# Interface changes in a minibinder against a Flavobacterium lipocalin-like protein

The target was a lipocalin-like domain-containing protein from Flavobacterium.

Target sequence: MKYLISIAFLFLTINVKSQNQSKDQIVGDWKVTNVIVKSTDKNKIDLANSFKNSIFSFKPNDYFSFTSAEKSKLIMMVVEQLKNKKWLFEEKSQTIRIGSAKDSYSIMFILPKIENNKASFEIGETEINLELIKI

Starting binder sequence: MSEREALLAFRPFLKRLFKSFLEDLEEKLREGGDMSEEERERIREMMRDFADFFEEFERRLRRQ

All structures and binding effects described here were computed, not measured.

Mutant 1. F50M was a predicted loss for binding relative to the starting design, which remained the current lead. Phe50, in binder helix 2, had packed against target Met77. The mutant could not be placed reliably on the target, perhaps because flexible methionine supported this patch less well than a rigid ring.

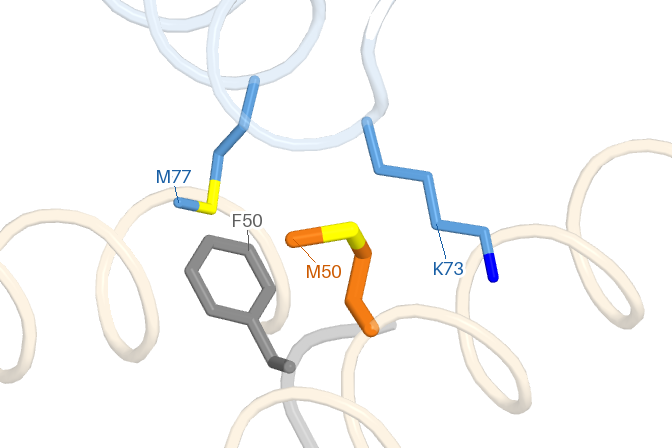
F50M, with the old side chain in gray, the new one in orange, and target Lys73 and Met77 in blue. These views use one predicted model apiece and draw its polar contacts as dashes; only those that persist from model to model count as bonds in the text.

Mutant 2. In silico, M46I lowered affinity for the target and was discarded. Met46 in binder helix 2 had rested on target Met77 and Glu80, and no dependable complex emerged with isoleucine. The shorter, branched side chain may have lacked the reach to cover both residues.

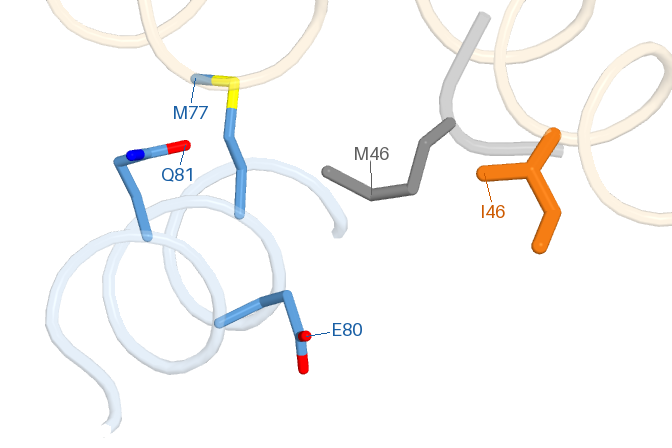
M46I beside target Met77, Glu80 and Gln81.

Mutant 3. F21L was judged from the predictions to be a loss for binding and was not kept. Phe21, in binder helix 1, had made a backbone hydrogen bond with target Gln81, whereas the mutant's binding geometry was uncertain. That backbone contact did not explain the preference for phenylalanine.

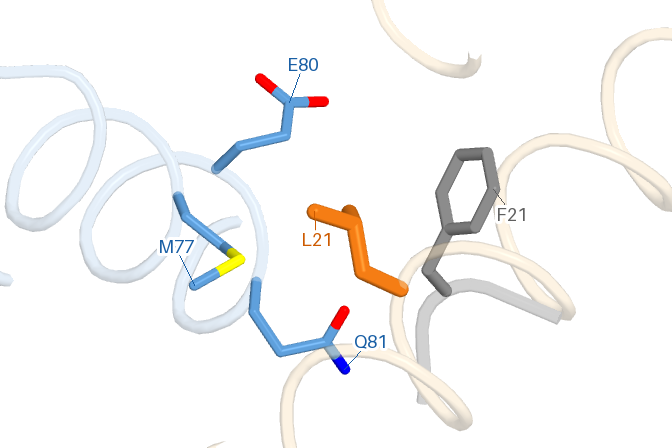
F21L with target Met77, Glu80 and Gln81.

Mutant 4. The expected effect of A6S with D49N was stronger binding, and this mutant became the current lead. In binder helix 1, Ala6 had made a backbone hydrogen bond with target Lys44, while Ser6 only grazed target Asp41 and Lys44. In helix 2, neutral Asn49 gave up the salt bridge to target Lys73 but still packed on Lys73 and Met77. Elsewhere, binder Phe10 gained packing on target Ile128, binder Arg16 bonded to the backbone of target Ile107, and binder Arg60 lost its salt bridge to target Asp41. Neither change was tested alone, so neither could be credited.

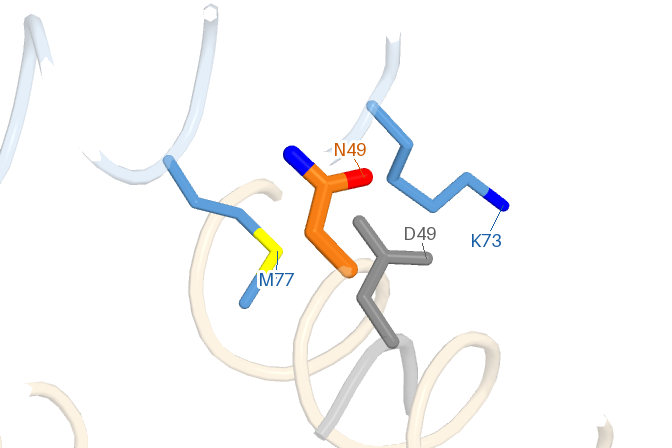
D49N with target Lys73 and Met77.

Mutant 5. Introducing F21R greatly decreased predicted affinity, and the current lead stood. Binder Phe21 had only brushed target Gln81, yet the arginine mutant had no trustworthy placement. Although so light a contact explained little, this result and that for leucine suggested that the site favored a nonpolar aromatic ring.

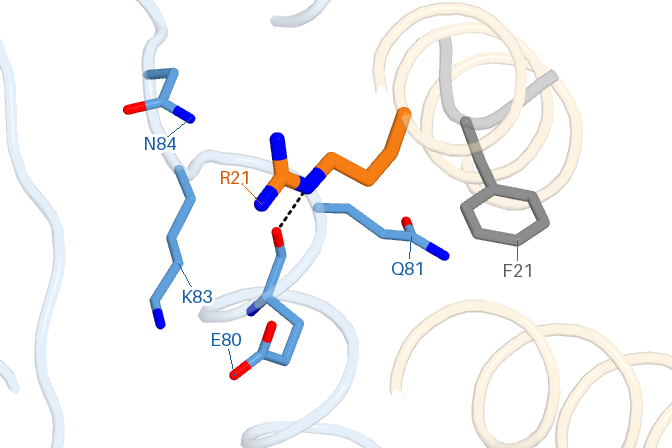
F21R near target Glu80, Gln81, Lys83 and Asn84.

Mutant 6. E27I was computed to be binding-neutral and was not adopted. In binder helix 1, the salt bridge from Glu27 to target Lys102 gave way to isoleucine packing on the same lysine. Contact with the lysine's hydrocarbon stem may have compensated, or the charge pair may have contributed little.

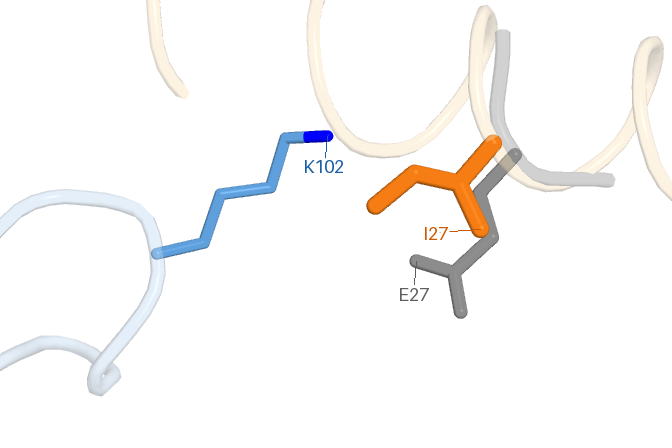
E27I beside target Lys102.

Mutant 7. In the calculations, F53I did not appreciably alter affinity, and the current lead was retained. Phe53 in binder helix 2 had packed on target Met77, and Ile53 reached both Met77 and Lys73, although some contacts elsewhere lapsed. A branched hydrophobic side chain appeared sufficient here.

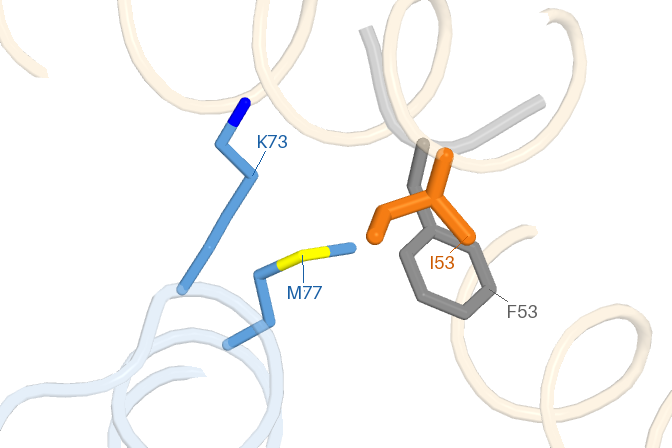
F53I with target Lys73 and Met77.

Mutant 8. R60N appeared inconsequential for predicted binding and was set aside. Arg60 in binder helix 2 had packed against and hydrogen-bonded to target Asn43, while the shorter Asn60 made no persistent contact. The arginine's interactions therefore seemed to offer little net benefit.

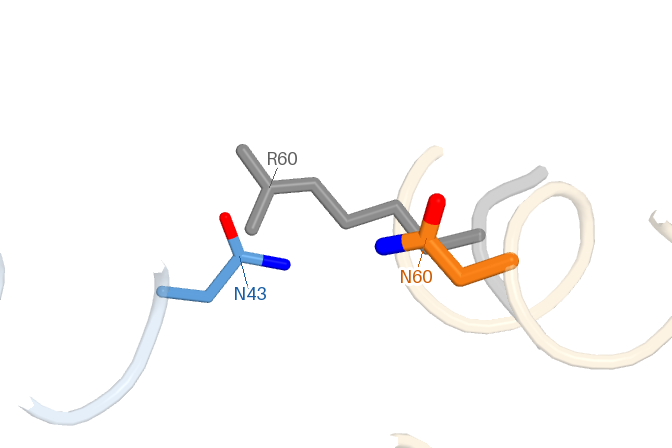
R60N near target Asn43.

Mutant 9. The modelled effect of E3K with R16H was much weaker binding, and both were discarded. In binder helix 1, Glu3 had packed on target Asp41 and hydrogen-bonded to Asn43. Binder Arg16 had bonded to the backbone of target Ser106 and Ile107, packed on Ile107 and Phe109, and formed a salt bridge with Glu125. No reliable complex was obtained for the mutant. Loss of the arginine network was a plausible cause, but the charge reversal at position 3 could also have contributed.

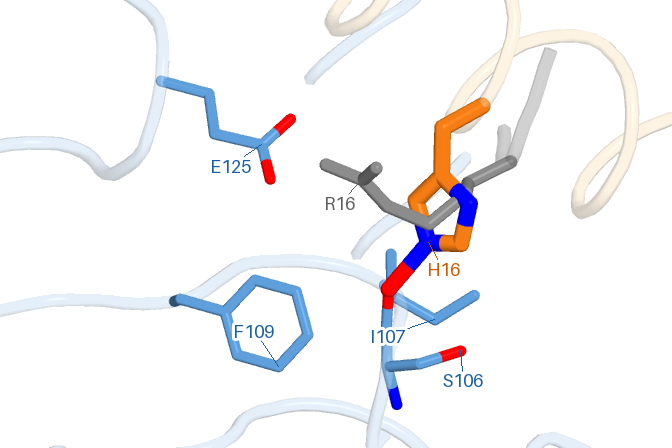
R16H with target Ser106, Ile107, Phe109 and Glu125.

Mutant 10. Introducing A9H left computed affinity about the same, and the change was not carried forward. Ala9 in binder helix 1 had made marginal contact with target Lys44 and Glu125. His9 packed on and hydrogen-bonded to target Glu127, but this may merely have replaced equally favorable interactions with water.

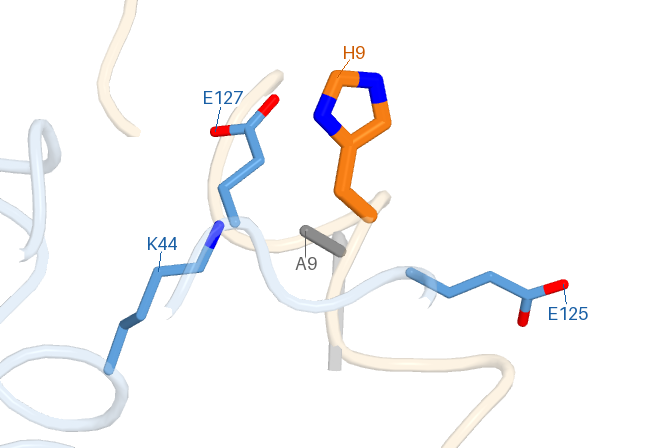
A9H near target Lys44, Glu125 and Glu127.

Mutant 11. R16I was a large predicted loss for binding and was rejected. The mutant's position on the target could not be established. Isoleucine could offer neither the charge that had paired binder Arg16 with target Glu125 nor the side-chain hydrogen bonds to the backbone of target Ser106 and Ile107. Hydrophobic bulk was apparently no substitute.

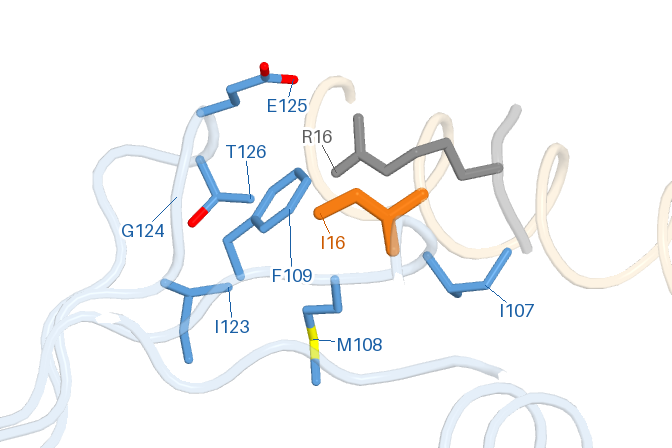
R16I among target Ile107, Met108, Phe109, Ile123, Gly124, Glu125 and Thr126.

Mutant 12. In silico, A9K with F50I lowered affinity, leaving the current lead in place. Binder Lys9 formed a salt bridge with target Glu127 that alanine could not make, and binder Ile50, like phenylalanine, packed on target Met77. Elsewhere, binder Phe10, Phe13 and Arg16 lost interactions with target Ile128, Val78 and Ile107, respectively, while other contacts appeared. Removal of the ring at position 50 was a possible cause, consistent with F50M, but its effect was not isolated.

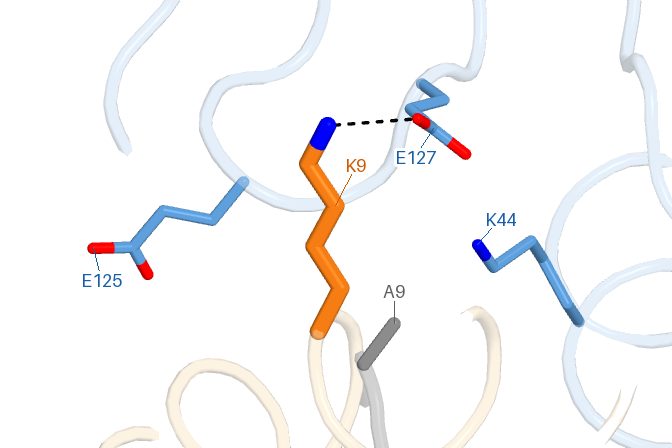
A9K with target Lys44, Glu125 and Glu127.

Mutant 13. On the computed evidence, R16L with M46L was a large loss for binding, and neither was kept. Binder Arg16 had engaged target Ser106, Ile107, Phe109 and Glu125, and binder Met46 had covered target Met77 and Glu80. The mutant yielded no credible bound arrangement. This fitted the other replacements of Arg16, although the share due to Leu46 was unknown.

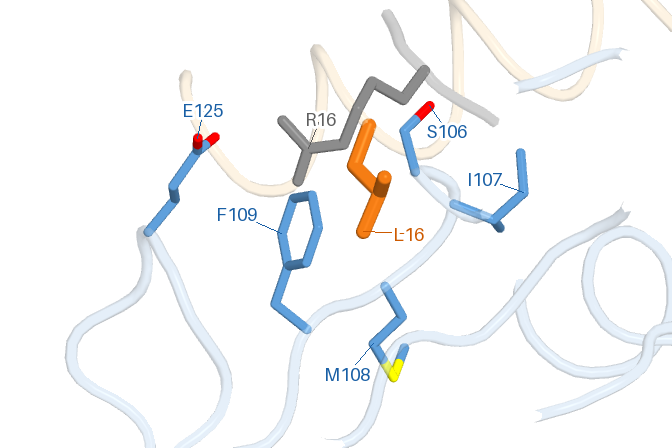
R16L with target Ser106, Ile107, Met108, Phe109 and Glu125.

Mutant 14. With D52E, binding was expected to be neither stronger nor weaker, and aspartate was retained. Asp52 in binder helix 2 had both packed on target Lys73 and formed a salt bridge with it. Glu52 kept only the salt bridge, suggesting that charge mattered more than side-chain length.

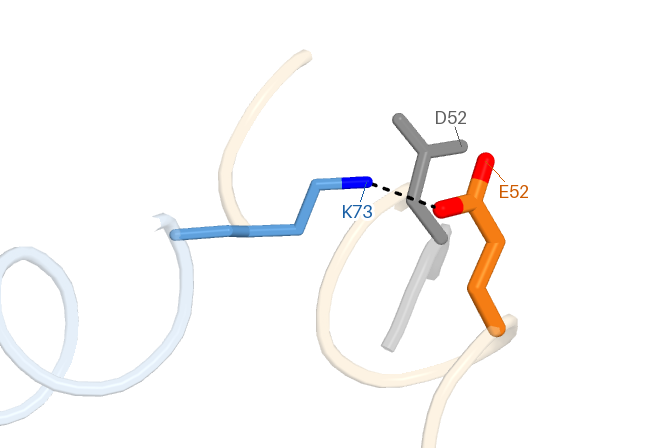
D52E beside target Lys73.

Mutant 15. Introducing D52S decreased predicted affinity, and the change was dropped. Short, neutral Ser52 had no lasting contact with target Lys73, and binder Arg16 lost its hydrogen bond to the backbone of target Ile107. Because glutamate had been tolerated, the missing negative charge was a reasonable explanation.

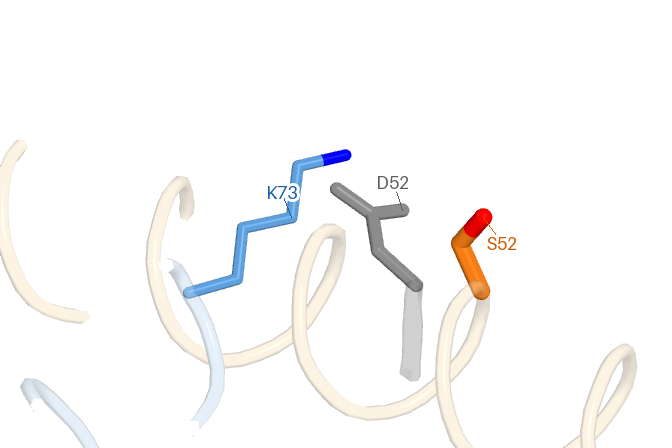
D52S beside target Lys73.

Mutant 16. R60K was a predicted gain for binding and joined A6S and D49N in the current lead. Binder Lys60 kept the packing on target Asn43 but lacked arginine's hydrogen bond to it, so the local contacts did not explain the gain. New hydrogen bonds from binder Ser6 to target Lys44 and from binder Gln64 to target Asp41 may have contributed.

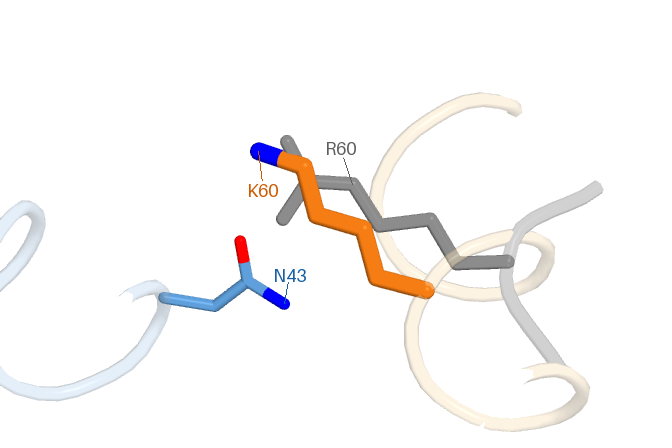
R60K near target Asn43.

Mutant 17. In the calculations, P12R greatly raised affinity and was added to the current lead. Pro12 in binder helix 1 had scarcely reached target Glu125, whereas Arg12 packed against it and formed a salt bridge. Binder Ala9 also came to pack on target Glu125, and binder Glu3 no longer lay close to the like-charged target Asp41. The new charge pair probably helped, and removing proline may also have steadied the helix.

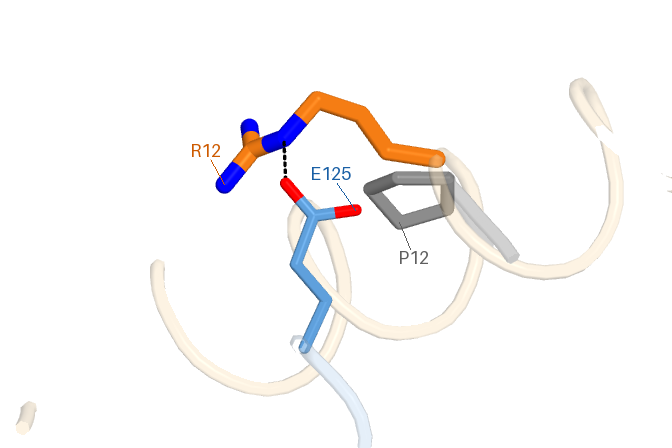
P12R beside target Glu125.

Mutant 18. S2T with F21H was assessed as a large loss for predicted binding and was rejected. Position 2, in the binder's N-terminal loop, made no consistent target contact before or after. Binder Phe21 had packed on target Gln81, and His21 touched both Glu80 and Gln81, but binder Ser20 lost its hydrogen bond to target Gln81 and binder Phe13 left target Val78. A more polar ring may have suited position 21 poorly, although the two changes were not separated.

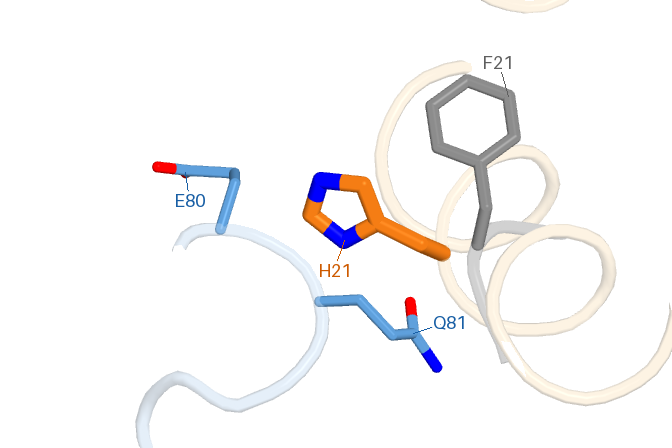
F21H with target Glu80 and Gln81.

The best design was mutant 17, which carried A6S, P12R, D49N and R60K. Its interface was modelled with confidence, and it was predicted to bind far better than the starting design.

Final binder sequence: MSERESLLAFRRFLKRLFKSFLEDLEEKLREGGDMSEEERERIREMMRNFADFFEEFERKLRRQ

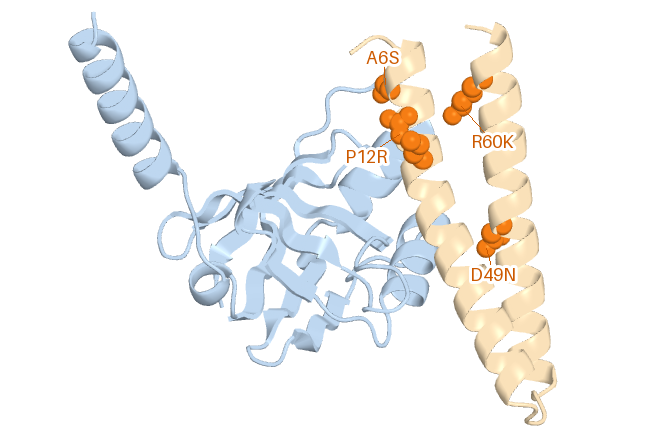
The final complex, with the target in pale blue, the binder in pale orange, and side chains that differ from the start as orange spheres.

Overall, the predictions favored arginine at binder positions 12 and 16, both paired with target Glu125, with Arg16 also bonding to the target backbone. They favored a hydrophobic face against the target helix bearing Met77 and Gln81, with phenylalanine at binder positions 21 and 50, methionine at 46, and phenylalanine or isoleucine at 53. Binder Phe10, Phe13, Leu14 and Leu17 supplied further packing but were never varied. An acidic side chain was preferred at binder position 52, opposite target Lys73, and lysine at 60, which paired with target Asp41 in the final model. Binder Ser6 and Asn49 were supported only as a pair, while positions 9 and 27 tolerated histidine and isoleucine, respectively, without benefit. The predictions argued most strongly against replacing binder Arg16 or putting a charged or polar residue at position 21, and also against giving up Met46, Phe50 or the negative charge at position 52.